Scientist: Our target is an integrase from Bacillales, or possibly one domain of it.

Target sequence: MTKQHNEKELYDIINSVVQAVGMRMTIKQDHSGINMSYNFIGHYVGFDAERLIEAKNELPHPPSIEVYVKTMTLHELGHAVDREALQSSLPRTIEIFTMKKQHSLQEIYLHEHLLSMLLEEHHMNIQFEQTAWENAWALNHKHHLVSDEDFDYIKHYSLATYKKLYDQDLQAYHHLLNQLVPQLA

Starting minibinder, 65 residues: LKEALDQFRRPAASSSNGKHSLENLRQELKDVLSRRRRRGGESAAEDQLARKWALMMLSIVEAAM

The two are predicted to dock like this:
């Protein structure tokens, strides 16, 4: 497919889901390197057409582009359902970002209170992803846009990625605690 | 929100001011979004999370400007 044809085709699929769900939503194509996103500050869905196609093909058994994009759009609209909670998390998100600007990753791993902030960030990310998928499931149940089998496959792969990253930091945290607990209590 | 964004500004004690600090941060965040994914040292998942973070923070910074 040509680059121009892909962008239009992907936009039209995303828009079809937005229209079917009946949610007021702006759709923006970009070159962020992010497959698809919901921006709760500006209230829009963004997508990078090239990265979106690449992400679909990274699945072990890639679905059709239509099925993948519909499912990922439902996921982003699932985040939009949680907009108020996302906005409420912002002060803590900024606080953790500020800590991460002031410390190297090596430094963070050496200090329990800094690492706990990093774990808190991952935990918040996993929770928001889980609720977004729950909301997406409810939207798909109402509008029947994607089969349950295809939906669950794409959801499972997406969540596994987030859990892998969280587990890596959690393991580092437990190793730190096991070395320091008798002396920090 | 505006109160949370003020955390990015440091008092201009001698030389810097908040607008210049936000512009520097804005450019740093744009650089993250424009870079190619690093080979061998960063997974696709790590790159995606870093870019999502940068895009969100860029939106916040631009709203403060």
């Amino acid at each position: 497919m040509t680059k121009q044809h892909n962008e239009k085709e992907l936009y039209d699929i995303i828009n079809s889901v937005v229209q079917a769900v009946g949610m007021r939503m702006t759709i923006k194509q970009d070159h962020s390197g992010i497959n698809m996103s919901y921006n709760f500050i500006g209230h829009y869905v963004g997508f990078d057409a090239e990265r979106l196609i690449e992400a679909k093909n990274e699945l072990p058994h890639p679905p059709s582009i239509e099925v993948y994009v519909k499912t990922m759009t439902l996921h982003e609209l699932g985040h939009a359902v949680d907009r108020e909670a996302l906005q409420s998390s912002l002060p803590r998100t900024i606080e953790i970002f500020t800590m991460k600007k002031q410390h190297s990753l090596q430094e963070i791993y050496l200090h329990e209170h800094l690492l706990s902030m990093l774990l808190e960030e991952h935990h918040m990310n996993i929770q928001f992803e889980q609720t977004a998928w729950e909301n997406a499931w409810a939207l798909n149940h109402k509008h029947h846009l994607v089969s349950d089998e295809d939906f669950d496959y794409i959801k499972h792969y997406s969540l596994a990625t987030y859990k892998k990253l969280y587990d890596q930091d959690l393991q580092a945290y437990h190793h730190l605690l096991n070395q320091l607990v008798p002396q920090l209590a | 929100l505006k109160e949370a964004l003020d955390q990015f500004r440091r008092p201009a004690a001698s030389s810097s001011n908040g607008k210049h600090s936000l512009e520097n941060l804005r450019q740093e965040l744009k650089d993250v979004l424009s870079r190619r994914r690093r080979r061998g040292g960063e997974s696709a998942a790590e790159d995606q999370l870093a870019r999502k973070w940068a895009l969100m923070m860029l939106s916040i910074v631009e709203a403060a400007m």

What is the site like?

Colleague: It is largely helical, with a strand and adjoining loops. The binder's third helix lies against target Ile34, Phe40, Ile41, Tyr162 and Leu165, while all three of its helices meet around target Ile94 and Phe97. Every structure and binding outcome here is computed rather than measured. Each design is compared with the parent, meaning the best design so far.

Scientist: With A4V, does the binder become less sticky toward the target?

Colleague: No, it is predicted to be about equally sticky. Ala4, in the binder's first helix, only grazes target Ile94. Valine rests against both Ile94 and Pro91, but binder Trp53 loses its contact with target Glu121. The mutation isn't carried forward.

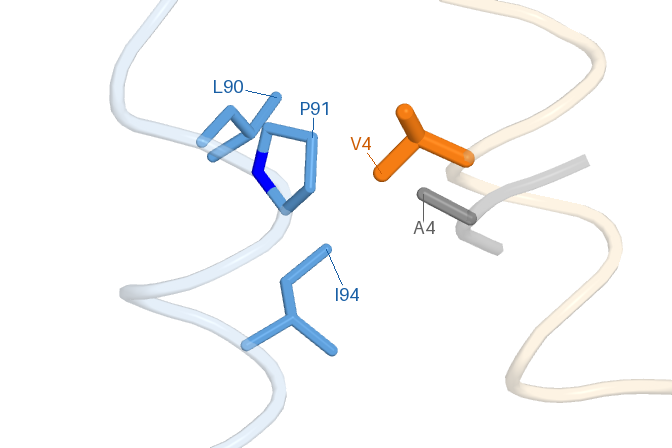
A4V, with the old side chain in gray, the new one in orange, and target Leu90, Pro91 and Ile94 in blue. Each close-up shows one of several predicted models, with close polar atoms joined by dashes; the text goes by what most predictions agree on, which may be fewer bonds.

Scientist: Does Q48Y push affinity up or down?

Colleague: Neither direction, by the prediction. Gln48, in the binder's third helix, hydrogen-bonds to the backbone of target Gly33 and Asn35. Tyrosine trades those bonds for packing against target Ile34, Thr161 and Tyr162, and salt bridges form elsewhere. The gains and losses may cancel, and the parent stays.

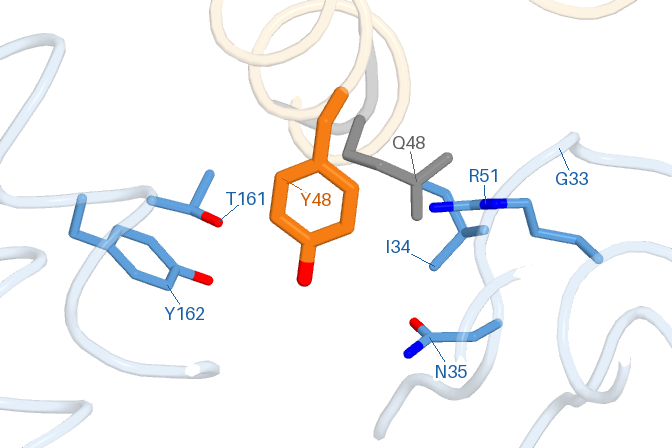
Q48Y among target Gly33, Ile34, Asn35, Thr161 and Tyr162.

Scientist: Does A44M make it bind better?

Colleague: No, predicted binding stays about the same. Ala44, in the binder's third helix, just brushes target Arg51, and the longer methionine only skims Arg51 and Glu58. These charged neighbours probably offer little to a hydrophobic side chain. Alanine remains.

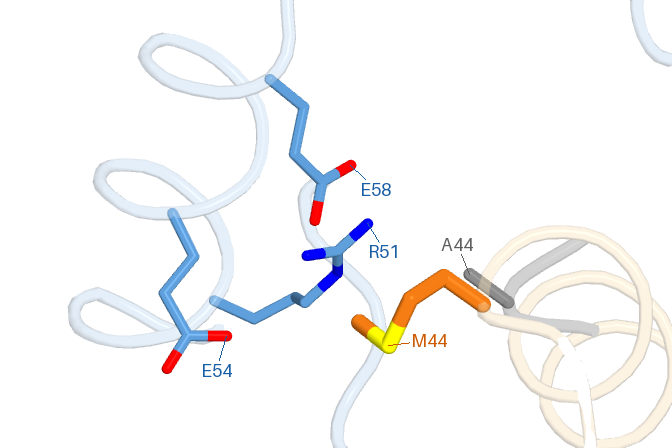
A44M near target Arg51, Glu54 and Glu58.

Scientist: Would you keep I60Y or drop it?

Colleague: Drop it; predicted binding suffers. Ile60, late in the binder's third helix, sits against target Ile41, Leu90 and Ile94. Tyrosine touches the same residues, so its partners alone don't explain the loss. A large ring with a polar tip may fit this aliphatic patch poorly and nudge the helix, since binder Met56 also leaves target Thr93.

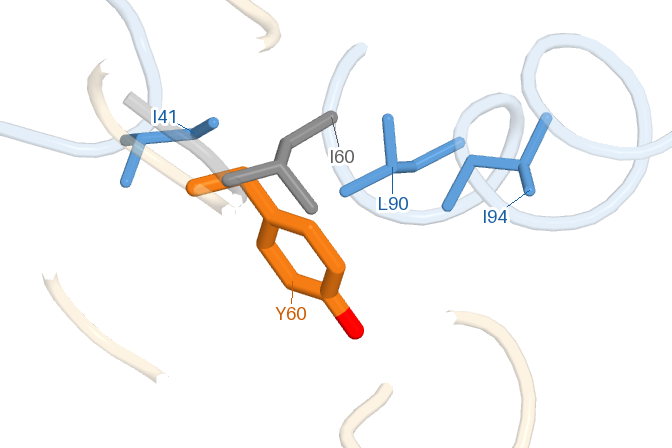
I60Y with target Ile41, Leu90 and Ile94.

Scientist: Does F8L reduce the binder's affinity?

Colleague: No, computed affinity seems steady. Phe8, in the binder's first helix, lies against target Ile94 and Phe97. Leucine keeps only Ile94, while binder Leu49 picks up target Thr161. The ring appears dispensable in this parent, but without a gain, phenylalanine stays.

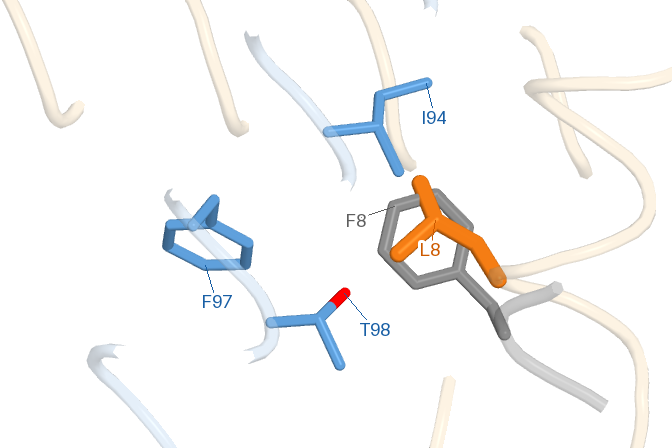
F8L beside target Ile94, Phe97 and Thr98.

Scientist: If L49F were built, would it beat the parent?

Colleague: Probably not; they're predicted to be even. Leu49, in the binder's third helix, nestles against target Tyr162 and Leu165. Phenylalanine keeps both and reaches target His122, but binder Trp53 comes away from target Thr93 and Glu121. The parent is unchanged.

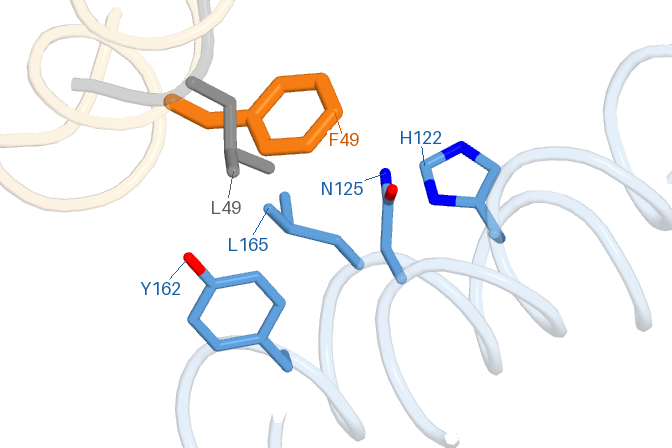
L49F with target His122, Asn125, Tyr162 and Leu165.

Scientist: And with L49W, does the binder become less sticky?

Colleague: No, it is modelled as equally sticky. Tryptophan meets target Tyr162 and Leu165 just as leucine does, and binder Trp53 again loses those contacts. This position seems to tolerate larger hydrophobic side chains without profiting from them, so leucine remains.

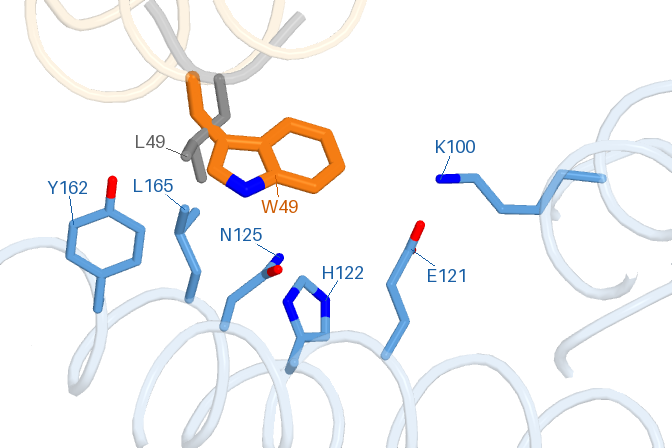
L49W among target Glu121, His122, Tyr162 and Leu165.

Scientist: In your opinion, does Q48D move affinity up or down?

Colleague: Down, the prediction says, so it is set aside. Aspartate gives up glutamine's backbone hydrogen bonds and forms a salt bridge with target Arg51, but it also lands near target Glu58. Tyrosine loses the same bonds without a net penalty, which suggests that the trouble is the negative charge beside a glutamate.

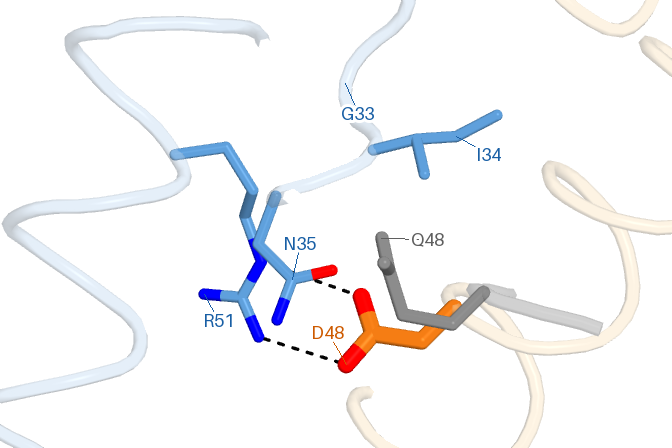
Q48D with target Gly33, Ile34, Asn35 and Arg51.

Scientist: Does Q7T improve binding?

Colleague: No, computed binding is about the same. Gln7, in the binder's first helix, has only a glancing contact with target Ile94, and threonine has an equally faint one with target Thr98. Neither seems to contribute much in this parent, which keeps its glutamine.

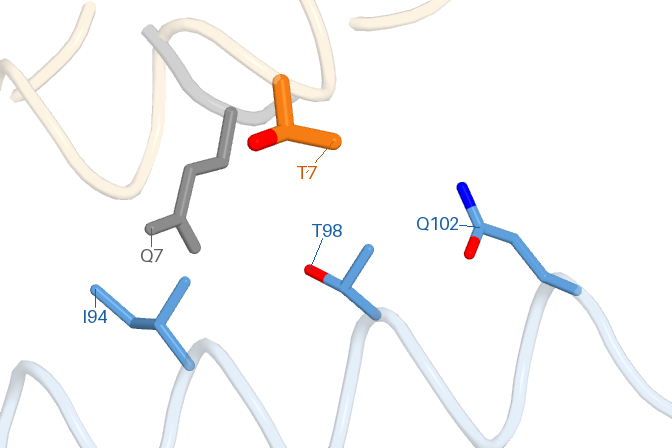
Q7T near target Ile94, Thr98 and Gln102.

Scientist: Would you keep or drop F8I?

Colleague: Either way; predicted binding doesn't shift, so the parent stands. Like leucine, isoleucine holds on to target Ile94 and lets go of Phe97. A medium-sized hydrophobic side chain again seems sufficient.

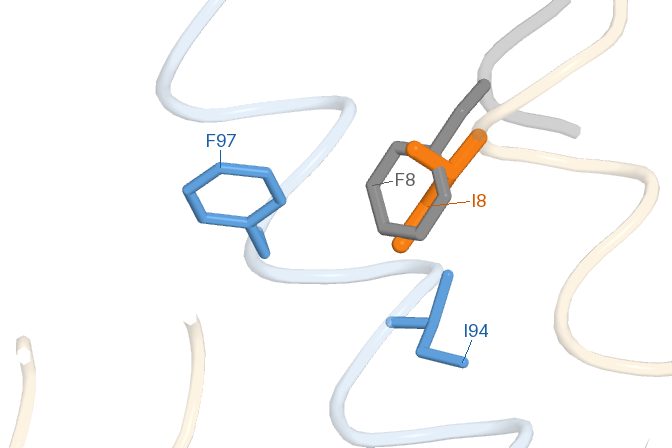
F8I beside target Ile94 and Phe97.

Scientist: Does W53Y reduce affinity for the target?

Colleague: No, predicted affinity increases, and this design becomes the parent. Trp53, in the binder's third helix, leans on target Thr93 and Glu121, contacts that often slip when other positions change. Tyrosine instead lies against target Phe97 and Lys100 and hydrogen-bonds to that lysine. A smaller ring with a hydroxyl plausibly suits this mixed aromatic and polar surface.

Other shifts may matter too. Binder Arg39 gains a salt bridge with target Glu54, while binder Gln48 loses its bond to target Gly33.

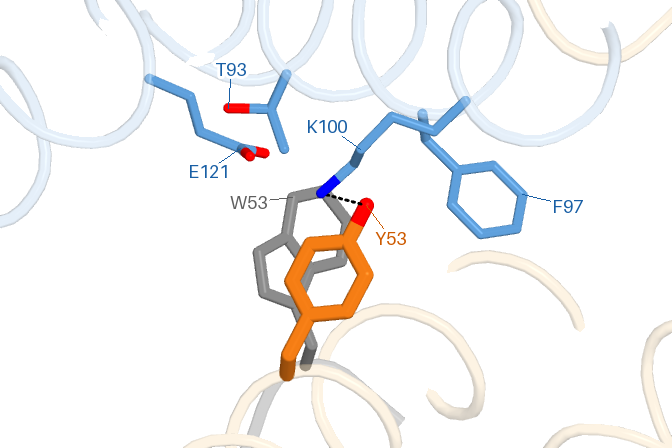
W53Y with target Thr93, Phe97, Lys100 and Glu121.

Scientist: Assuming P11F were added, would it beat this parent?

Colleague: Most likely, yes, going by the prediction, and it is carried forward with W53Y. Pro11, in the binder's first helix, makes no lasting contact with the target. Phenylalanine reaches target Thr98 and Gln102. Binder Phe8 now also touches Thr98, and binder His20 settles against target Lys101, hydrogen-bonding to its backbone. The ring probably covers more surface, and removing proline may also steady the helix.

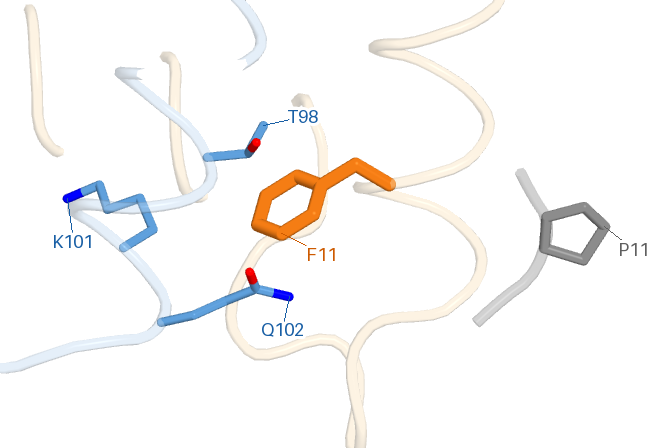
P11F, with the old binder laid onto the new pose, near target Thr98, Lys101 and Gln102.

Scientist: With F8W, does the binder become less sticky?

Colleague: Yes, it is predicted to be less sticky, so the parent stays. Binder Phe8 contacts target Ile94, Phe97 and Thr98, and tryptophan loses Thr98. Binder His20 also loses its hydrogen bond, and binder Leu49 leaves target Leu165, although some contacts form elsewhere. The bulkier ring may disturb how the binder sits.

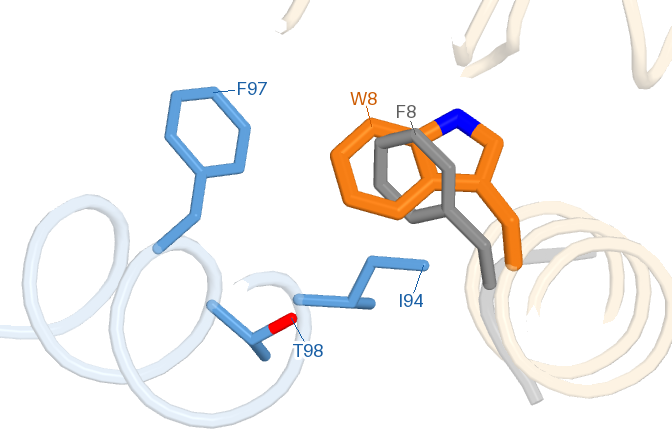
F8W beside target Ile94, Phe97 and Thr98.

Scientist: Which way does H20Q push affinity?

Colleague: Down, as modelled. His20, in a binder loop, rests on target Lys101 and bonds to its backbone, whereas glutamine finds no stable partner. Glutamine can form hydrogen bonds too, so the shape and rigidity of the histidine ring may be what matters. Histidine stays.

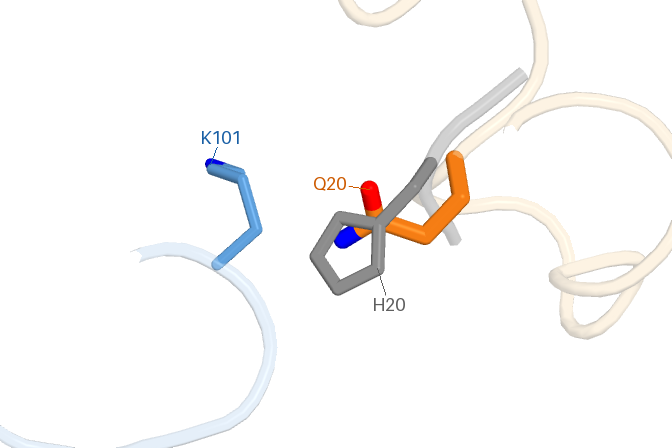
H20Q next to target Lys101.

Scientist: Does F8L make the current parent bind better?

Colleague: Yes, predicted binding goes up, and the mutation is kept. Leucine gives up phenylalanine's contact with target Thr98 but this time retains both Ile94 and Phe97. Binder Glu46 gains a salt bridge with target Lys164, and binder Gln48 and Leu49 add packing against target Asn35 and Thr161, respectively.

Those gains also accompany F8W, so they can't be the whole explanation. Leucine, however, preserves the His20 hydrogen bond and Leu49's contact with target Leu165. Since F8L is neutral in the starting design, the smaller side chain may pay off only once Tyr53, Phe11 or both are in the binder.

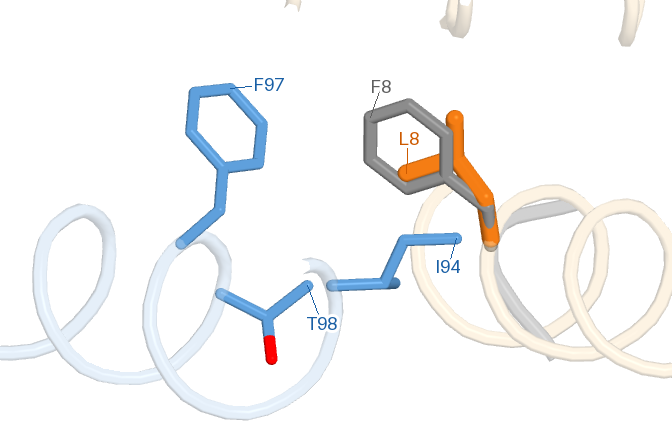
F8L in the binder carrying W53Y and P11F, with target Ile94, Phe97 and Thr98.

Scientist: Which design is best overall?

Colleague: The one combining W53Y, P11F and F8L. Its predicted binding is far better than the starting design's, and its interface is modelled with confidence.

Final sequence: LKEALDQLRRFAASSSNGKHSLENLRQELKDVLSRRRRRGGESAAEDQLARKYALMMLSIVEAAM

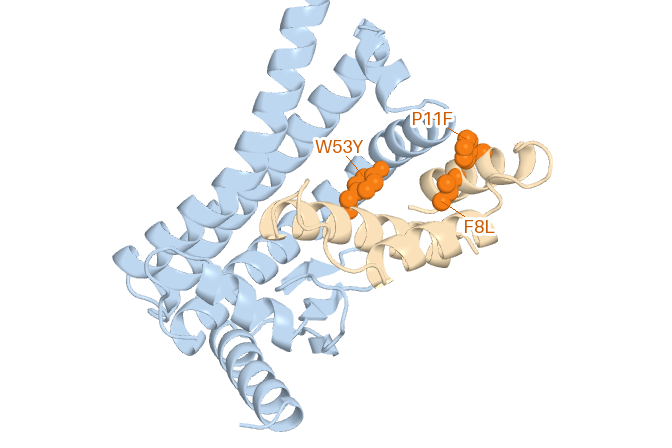
The whole final complex, with the target in pale blue, the binder in pale orange, and side chains that differ from the start as orange spheres.

Scientist: So what does this target want from a binder?

Colleague: The predictions favor a third helix with a hydrophobic face: binder Leu49 against target Tyr162 and Leu165, Met56 against target Phe40, and Ile60 against target Ile41, Leu90 and Ile94. Target Phe97 is a hub, surrounded by binder Leu8, Leu25, Leu29, Tyr53 and Met57. Polar contacts complete the interface, with binder Gln48 bonding to target Asn35, and binder Glu28 and Glu46 pairing with target Lys101 and Lys164.

On the binder, they favor a hydrogen-bonding tyrosine at 53, phenylalanine at 11, histidine at 20 and, alongside these, a compact leucine at 8. Extra bulk at 4, 44 or 49 brings no predicted gain in the starting design. They argue against tryptophan at 8, glutamine at 20, tyrosine at 60, and a negative charge at 48, close to target Glu58.